User: The target is an ATP-binding protein from Streptosporangiaceae: MIAFQESWPITGDLPRLRRAVRRYAAAAGLAGQRLERVVLAVHEALANVVEHGGATGTLLLTRTGSDLVIDVTDVRGTLSAAHLPDRPPPRPERLDEGMGLWLIGRLVDAAAVDQRPGCSRIRLRMRLPAAPSAG

The starting antibody Fv, with heavy (HC) and light (LC) chains each numbered sequentially, is: VH: QVQLVQSGAEVKKPGSSVKVSCKVSGGTFKFDTINWVRQAPGQGLEWMGRIIASNGRTNYAQKFQGRVTITADESTSTAYMELSSLRSEDTAVYYCARGVIGKPMDIWGQGTMVTVSS VL: DIQMTQSPSSLSASVGDRVTITCQASQDINNFLNWYQHKPGKAPNLLISDASTLQTGVPSRFSGSGSGTHFTFTISSLQPEDIATYYCQHFSYRPPLTFGQGTKLEIK

Folding the sequences together gives this model.
């Protein structure tokens, strides 16, 4: 029932983007803790683009059969690994602030940052549950 | 199946450098974090450093800071560890090990023996 | 840096014995602790992740417990093939990802 891809411009309205991610991921079959984890991970990636990239990117949601792939892309190429902390905030009073790539990796099945001229991308991957046998 | 295959054994003189390769096959390299761990004869496992394959960020143990350089080539799915200013104490088996960021090192290479002798 | 201290450094036991190895971290690492088995001539093998999660294919006689700074690894009934050196390693957010000094396990 969901499109193979859905694209959103990144703006400072993070709650709107989170709602889009939640709706798409839920429709793809994620629920419970795994759904909340992917929404939180995408929020941290989006906040990074807004803080450092000037809200000039694209959120791409893709279903590739057994995986949900979420790409947070800075279209002008300003998003980079240098803008993501490689260590999380100090425990525990910093958990509600920005999260490093380490913490994002704990939330999702896999995460990576790719860079090329004119494009910087954070890619998140979540394995989807098997289709119901009645389908 | 993810596999890590390392380059062959090396014999080096003190003061030289060694570069060990670690080719990752059967997975998606850009998600990998490649760690380097060594074991000298009669000693325990010693974490040397790591690289995040997709962005090139590295962390090194303080003991090796300034002597170790870890790199990755996404096009060949290969990580490298170079250790310079070699001494006899650097004689060891050097392992690469992978996990995705935030996850344990679950897949290991076969090890590369580096012998430093004059 | 987070230091990992294992006890004992070596251990001799008989087949069928219960074996216990402890590991202490110098700082709170939550449950971000792994246990490895390392046999001569082989690469290290991850047995337990996150203090207590048994890896696929690892016999159920192996177990782990603990959180914070004190962790325990147990073999419920020692087998001849369990001769190895066992290492704890923290995998918290803070590199270096140090190993304990190891526990060499021998059969009497």
């Amino acid at each position: 029932m969901i499109a193979f891809q859905e694209s959103w411009p990144i703006t400072g309205d993070l709650p709107r983007l989170r709602r889009a991610v939640r709706r798409y991921a839920a429709a793809a079959g994620l629920a419970g803790q795994r759904l909340e984890r992917v929404v939180l991970a995408v929020h941290e990636a989006l906040a990074n683009v807004v803080e450092h990239g000037g809200a000039t990117g694209t959120l791409l949601l893709t279903r590739t059969g057994s995986d949900l792939v979420i790409d947070v892309t800075d279209v002008r190429g300003t998003l980079s690994a240098a803008h993501l902390p490689d260590r999380p905030p100090p425990r525990p009073e910093r958990l509600d602030e920005g999260m490093g790539l380490w913490l994002i990796g704990r939330l999702v099945d896999a995460a990576a940052v790719d860079q090329r001229p004119g494009c910087s991308r954070i890619r998140l991957r979540m394995r989807l549950p098997a289709a119901p046998s009645a389908g | 199946q993810v596999q890590l295959v390392q380059s062959g054994a090396e014999v080096k003189k003190p003061g030289s450098s060694v570069k060990v390769s670690c080719k990752v096959s059967g997975g998606t390299f850009k998600f990998d974090t490649i760690n380097w761990v060594r074991q000298a004869p009669g000693q325990g496992l010693e974490w040397m450093g790591r690289i995040i394959a997709s962005n090139g960020r590295t962390n090194y143990a303080q003991k090796f800071q300034g002597r170790v350089t870890i790199t990755a080539d996404e096009s060949t799915s290969t990580a490298y560890m170079e250790l310079s200013s070699l001494r006899s104490e650097d004689t060891a088996v050097y392992y690469c090990a992978r996990g995705v960021i935030g996850k344990p090192m679950d897949i290991w290479g076969q090890g590369t023996m580096v012998t430093v002798s004059s | 840096d987070i230091q990992m201290t294992q006890s004992p450094s070596s251990l001799s036991a008989s087949v069928g014995d219960r074996v216990t190895i402890t590991c202490q971290a110098s700082q709170d690492i939550n449950n971000f602790l792994n246990w490895y088995q390392h046999k001569p001539g082989k690469a290290p093998n991850l047995l337990i992740s996150d203090a207590s999660t048994l890896q696929t294919g690892v016999p159920s006689r192996f177990s782990g417990s603990g959180s914070g700074t004190h962790f325990t690894f147990t073999i419920s009934s020692l087998q001849p093939e369990d001769i190895a050196t066992y290492y704890c390693q923290h995998f918290s957010y803070r590199p270096p990802l140090t190993f304990g000094q190891g526990t060499k396990l021998e059969i009497k």

All structures and effects discussed here are computed, not measured.

HC Asn55, in CDR-H2, rests against target Ala81. Is N55Y a favourable swap?

Model: No, it is predicted to be unfavourable, so the starting design remains the incumbent. The variant has no reliable pose; perhaps the aromatic ring is too bulky here.

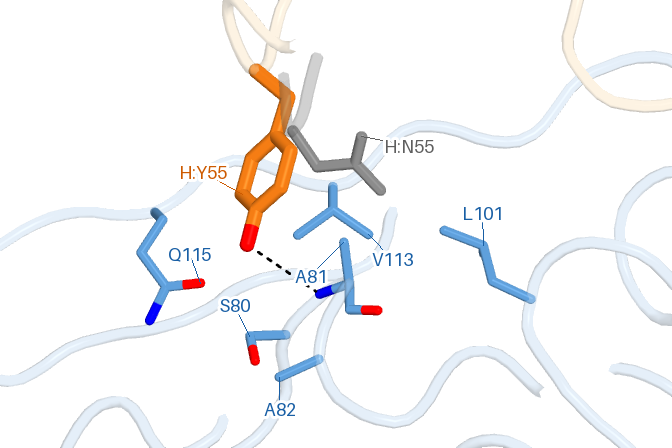
HC N55Y near target Ala81 and Val113, with the old side chain gray, the new one orange and target residues blue. Only one of the repeated predictions is pictured each time, with dashes for its possible hydrogen bonds; the text follows the consensus of the predictions, so the two can differ.

User: LC Asn30, in CDR-L1, makes no lasting target contact. Summarise the consequence of N30S.

Model: Predicted binding is unaltered, and the incumbent stays. Serine makes no lasting contact either, which probably explains the indifference.

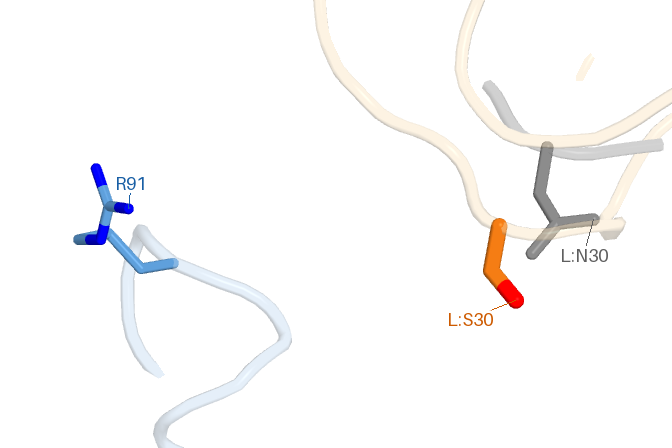
LC N30S near target Arg91.

User: HC Ser54, in CDR-H2, touches target Ala112 and hydrogen-bonds to the Val113 backbone. After S54M, how well does the antibody bind?

Model: Far less well, by prediction, so the swap is dropped. No dependable pose emerges. Methionine lacks serine's hydroxyl and is probably too long to sit against this target strand.

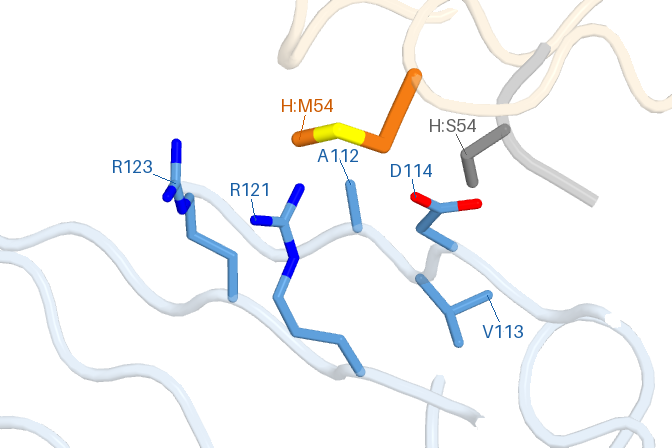
HC S54M beside target Ala112, Val113 and Asp114.

User: HC Arg57, also in CDR-H2, hydrogen-bonds to the backbone of target Ala81 and lies against Asp86. Relative to the incumbent, would R57G raise or lower binding?

Model: Neither is expected, and arginine stays. Glycine holds no contact, and HC Asn55 loses target Ala81, so these interactions seem to contribute little.

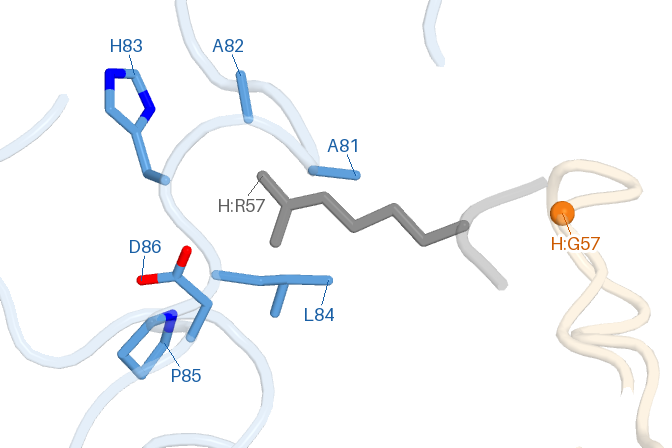
HC R57G beside the target stretch from Ala81 to Asp86.

User: LC Tyr93, in CDR-L3, sits against target Pro88 and Trp102. Is Y93P favourable?

Model: Yes, it is predicted to be, and this variant becomes the incumbent. Proline keeps both contacts and adds target Met99. Meanwhile HC Asn55 leaves target Ala81, and HC Arg57 leaves Asp86 and approaches the like-charged Arg87. Proline's compact, nonpolar ring may suit the methionine and tryptophan in this design.

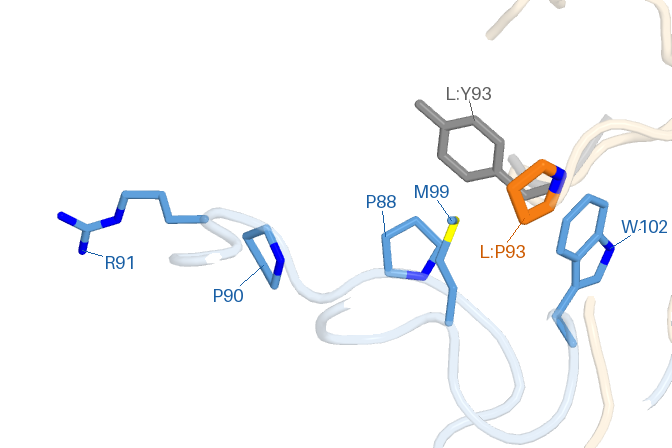
LC Y93P with target Pro88, Met99 and Trp102.

User: Neighbouring LC Ser92 only grazes target Trp102. What is the consequence of S92G?

Model: Computed binding is about the same, so serine stays. Glycine also grazes Trp102. The pose shifts, parting LC Phe32 from target Arg106 and HC Arg57 from target Arg87, but the hydroxyl appears dispensable.

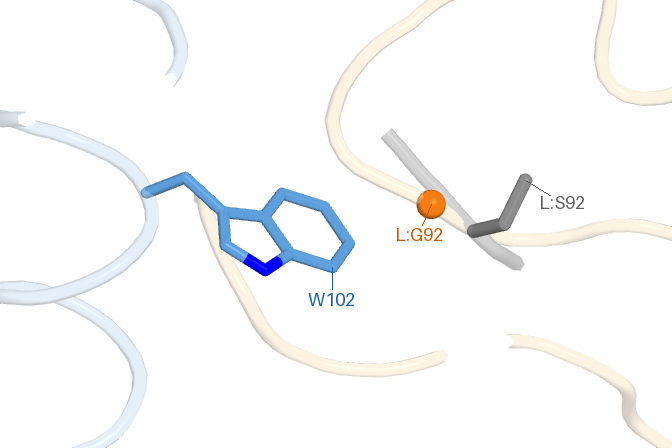
LC S92G beside target Trp102.

User: HC Lys30, in CDR-H1, lies against target Asp114 and forms a salt bridge with it. How well does the K30E variant bind?

Model: Better, according to the prediction, making it the new incumbent. Glutamate forms salt bridges with target Arg121 and Arg123, and HC Arg57 is no longer near target Arg87. Lysine sat close to Arg121 and Arg123 in the starting design, so an acid probably suits this patch despite giving up Asp114.

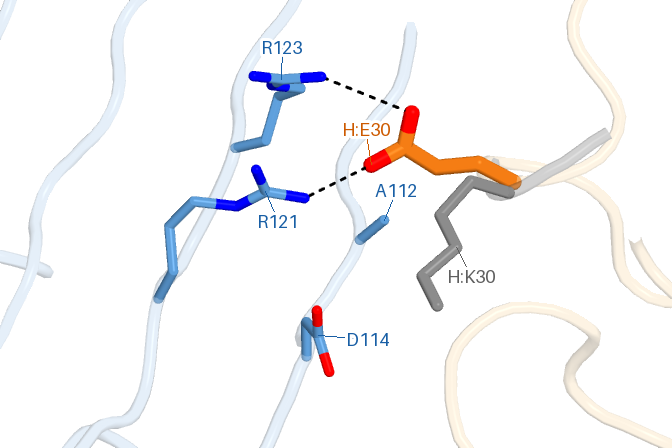
HC K30E with target Asp114, Arg121 and Arg123.

User: LC Asp50, in CDR-L2, forms a salt bridge with target Arg106. Would D50K raise or lower binding?

Model: It is expected to lower it sharply, and aspartate stays. The pose shifts, Lys50 ends up near the like-charged target Arg37, and LC Pro93 loses target Met99. Turning the attraction to Arg106 into repulsion is the likely cause.

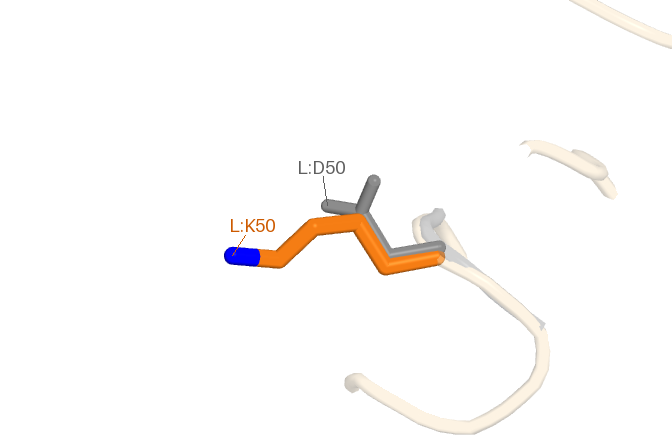
LC D50K, with the old binder laid onto the new pose and no target residue close enough to draw.

User: The backbone of HC Gly102, in CDR-H3, hydrogen-bonds to target Arg106. Is G102T favourable?

Model: No, it is predicted to be strongly unfavourable and is not kept. The variant finds no convincing pose. Threonine's branched side chain may crowd the target helix where the loop comes close.

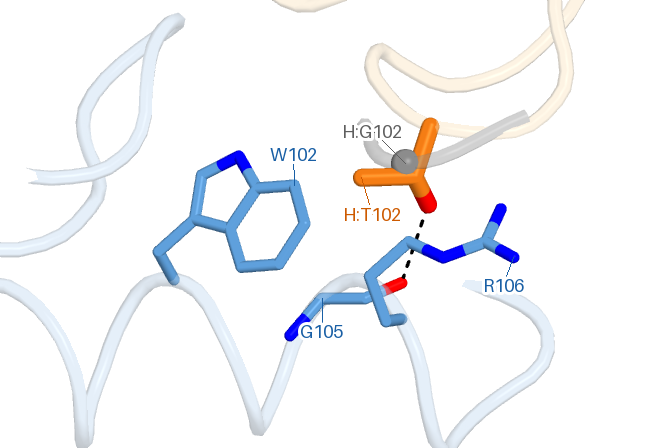
HC G102T with target Trp102, Gly105 and Arg106.

User: LC Ser92 still just brushes target Trp102. Summarise the effect of S92G on the present incumbent.

Model: Predicted binding is again unaltered, and the incumbent stands. Glycine keeps the same faint contact, suggesting that little depends on this side chain.

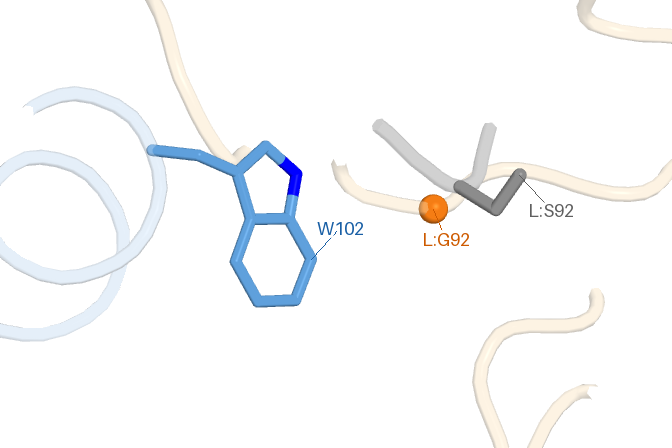
LC S92G next to target Trp102.

User: HC Val100, in CDR-H3, lightly touches target Asp109 and Ala110. After V100L, how well does the antibody bind?

Model: Better than before, in the prediction, so this becomes the incumbent. Leucine merely skims Asp109, and the contacts do not explain the gain.

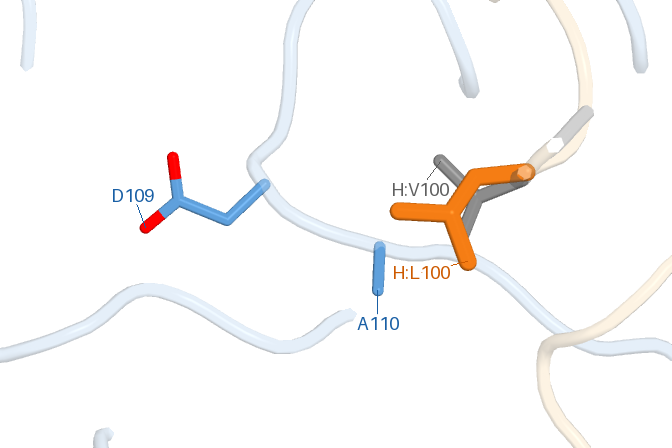
HC V100L near target Asp109 and Ala110.

User: Back at HC Gly102, with its backbone bond to target Arg106, would G102R raise or lower binding?

Model: A large drop is predicted, so glycine stays. There is no trustworthy pose. Arginine is probably too large, and would bring positive charge close to Arg106.

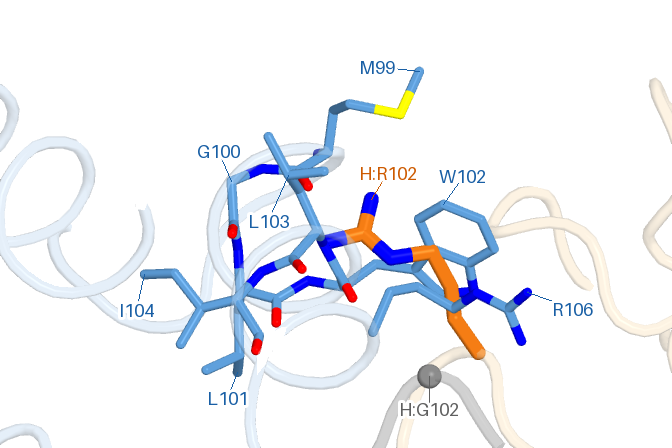
HC G102R, with the variant laid onto the earlier design's pose, near target Leu101, Trp102 and Arg106.

User: Is G102S favourable at that same HC glycine, bonded to target Arg106?

Model: It is predicted to be neutral, and the incumbent is unchanged. Serine keeps the backbone bond, hydrogen-bonds to the target Trp102 backbone, and nestles against Trp102, Gly105 and Arg106. HC Arg50 gains a salt bridge to target Asp86, HC Ile52 touches that same aspartate, and HC Ser54 meets target Ala112, while LC Phe91 loses target Arg106. The site seems to admit a small, unbranched side chain, though the extra contacts bring no net benefit.

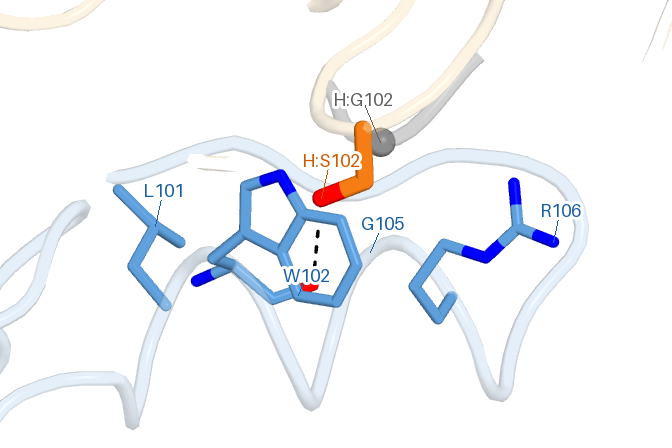
HC G102S with target Trp102, Gly105 and Arg106, the old binder laid onto the new pose.

User: HC Phe31, in CDR-H1, covers target Ala110, Ala111, Ala112, Arg123 and Arg125. What is the consequence of F31L?

Model: Predicted binding is greatly reduced, and phenylalanine stays. Leucine reaches only Ala110, and a new hydrogen bond from HC Lys103 to the target Asp109 backbone does not compensate. The broad, flat ring is probably needed to span the alanines and arginines.

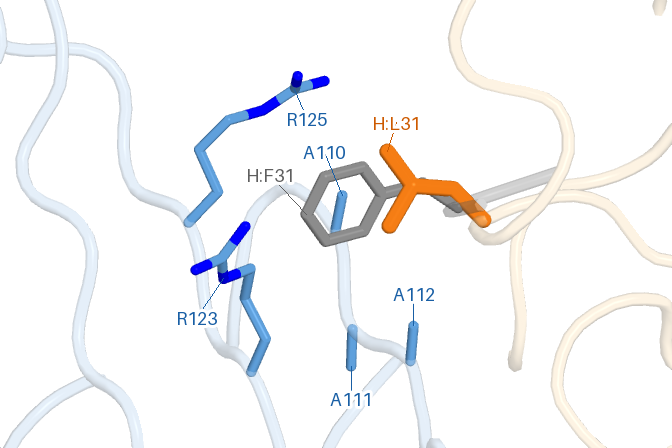
HC F31L with target Ala110, Ala111, Ala112, Arg123 and Arg125.

User: LC Pro93 now rests on target Met99 and Trp102. How well does the antibody bind after the reversion P93Y?

Model: About as well as before, by prediction, so proline stays. Tyrosine lies against target Arg87 and Pro88 instead, which may be an even trade. Proline's earlier advantage therefore seems to depend on the rest of the design.

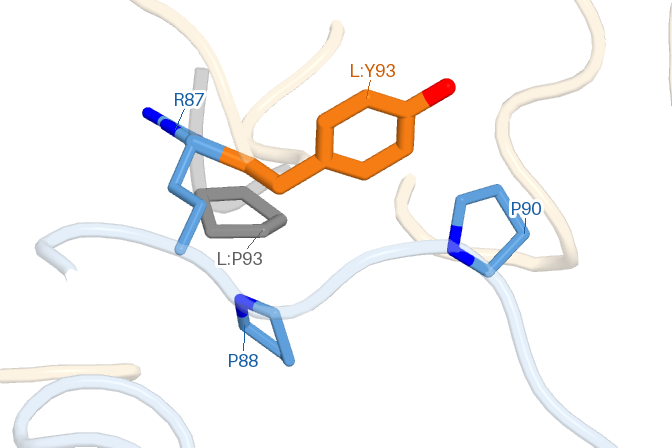
LC P93Y with target Arg87, Pro88 and Pro90, the old binder laid onto the new pose.

User: Would S92T raise or lower binding, given LC Ser92's slight contact with target Trp102?

Model: Neither is expected, and serine stays. Threonine is just as marginal a partner for Trp102, so this position appears to tolerate several small residues.

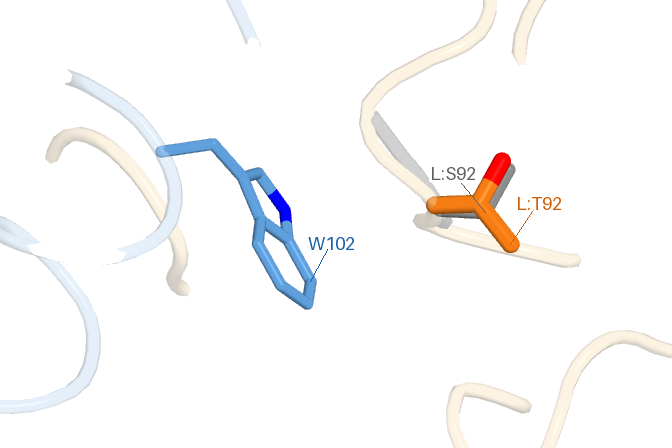
LC S92T beside target Trp102.

User: Which design is best overall, and what does this target want?

Model: The best carries HC K30E, HC V100L and LC Y93P, and is predicted to bind far better than the start: VH: QVQLVQSGAEVKKPGSSVKVSCKVSGGTFEFDTINWVRQAPGQGLEWMGRIIASNGRTNYAQKFQGRVTITADESTSTAYMELSSLRSEDTAVYYCARGLIGKPMDIWGQGTMVTVSS VL: DIQMTQSPSSLSASVGDRVTITCQASQDINNFLNWYQHKPGKAPNLLISDASTLQTGVPSRFSGSGSGTHFTFTISSLQPEDIATYYCQHFSPRPPLTFGQGTKLEIK

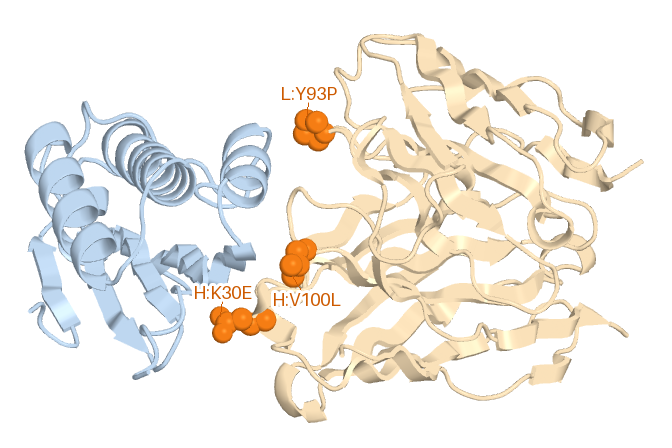
The final complex, with the target pale blue, the binder pale orange and side chains that differ from the start as orange spheres.

Along the target's strands, the predictions favour an aromatic ring at HC 31 over Ala110 to Ala112, an acid at HC 30 facing Arg121 and Arg123, and a small hydrogen-bonding residue at HC 54 against the Val113 backbone.

At the target's helix, they favour an acid at LC 50 for Arg106, and glycine or serine at HC 102, whose backbone bonds to that arginine. HC Ile101 against target Leu101, HC Lys103 bonding to the target backbone, and LC Phe32 and Phe91 at target Trp102 and Arg106 complete this modelled patch, though none is varied here.

Leucine is favoured over valine at HC 100 for unclear reasons, and proline at LC 93 helps in one setting but ties with tyrosine in another. LC 30, LC 92 and HC 57 tolerate the swaps tried, although HC Arg57 bridges to target Asp96 in the final model.

The predictions argue against positive charge facing the target's arginines, bulk at HC 54 or 55, branched or long side chains at HC 102, and giving up the ring at HC 31.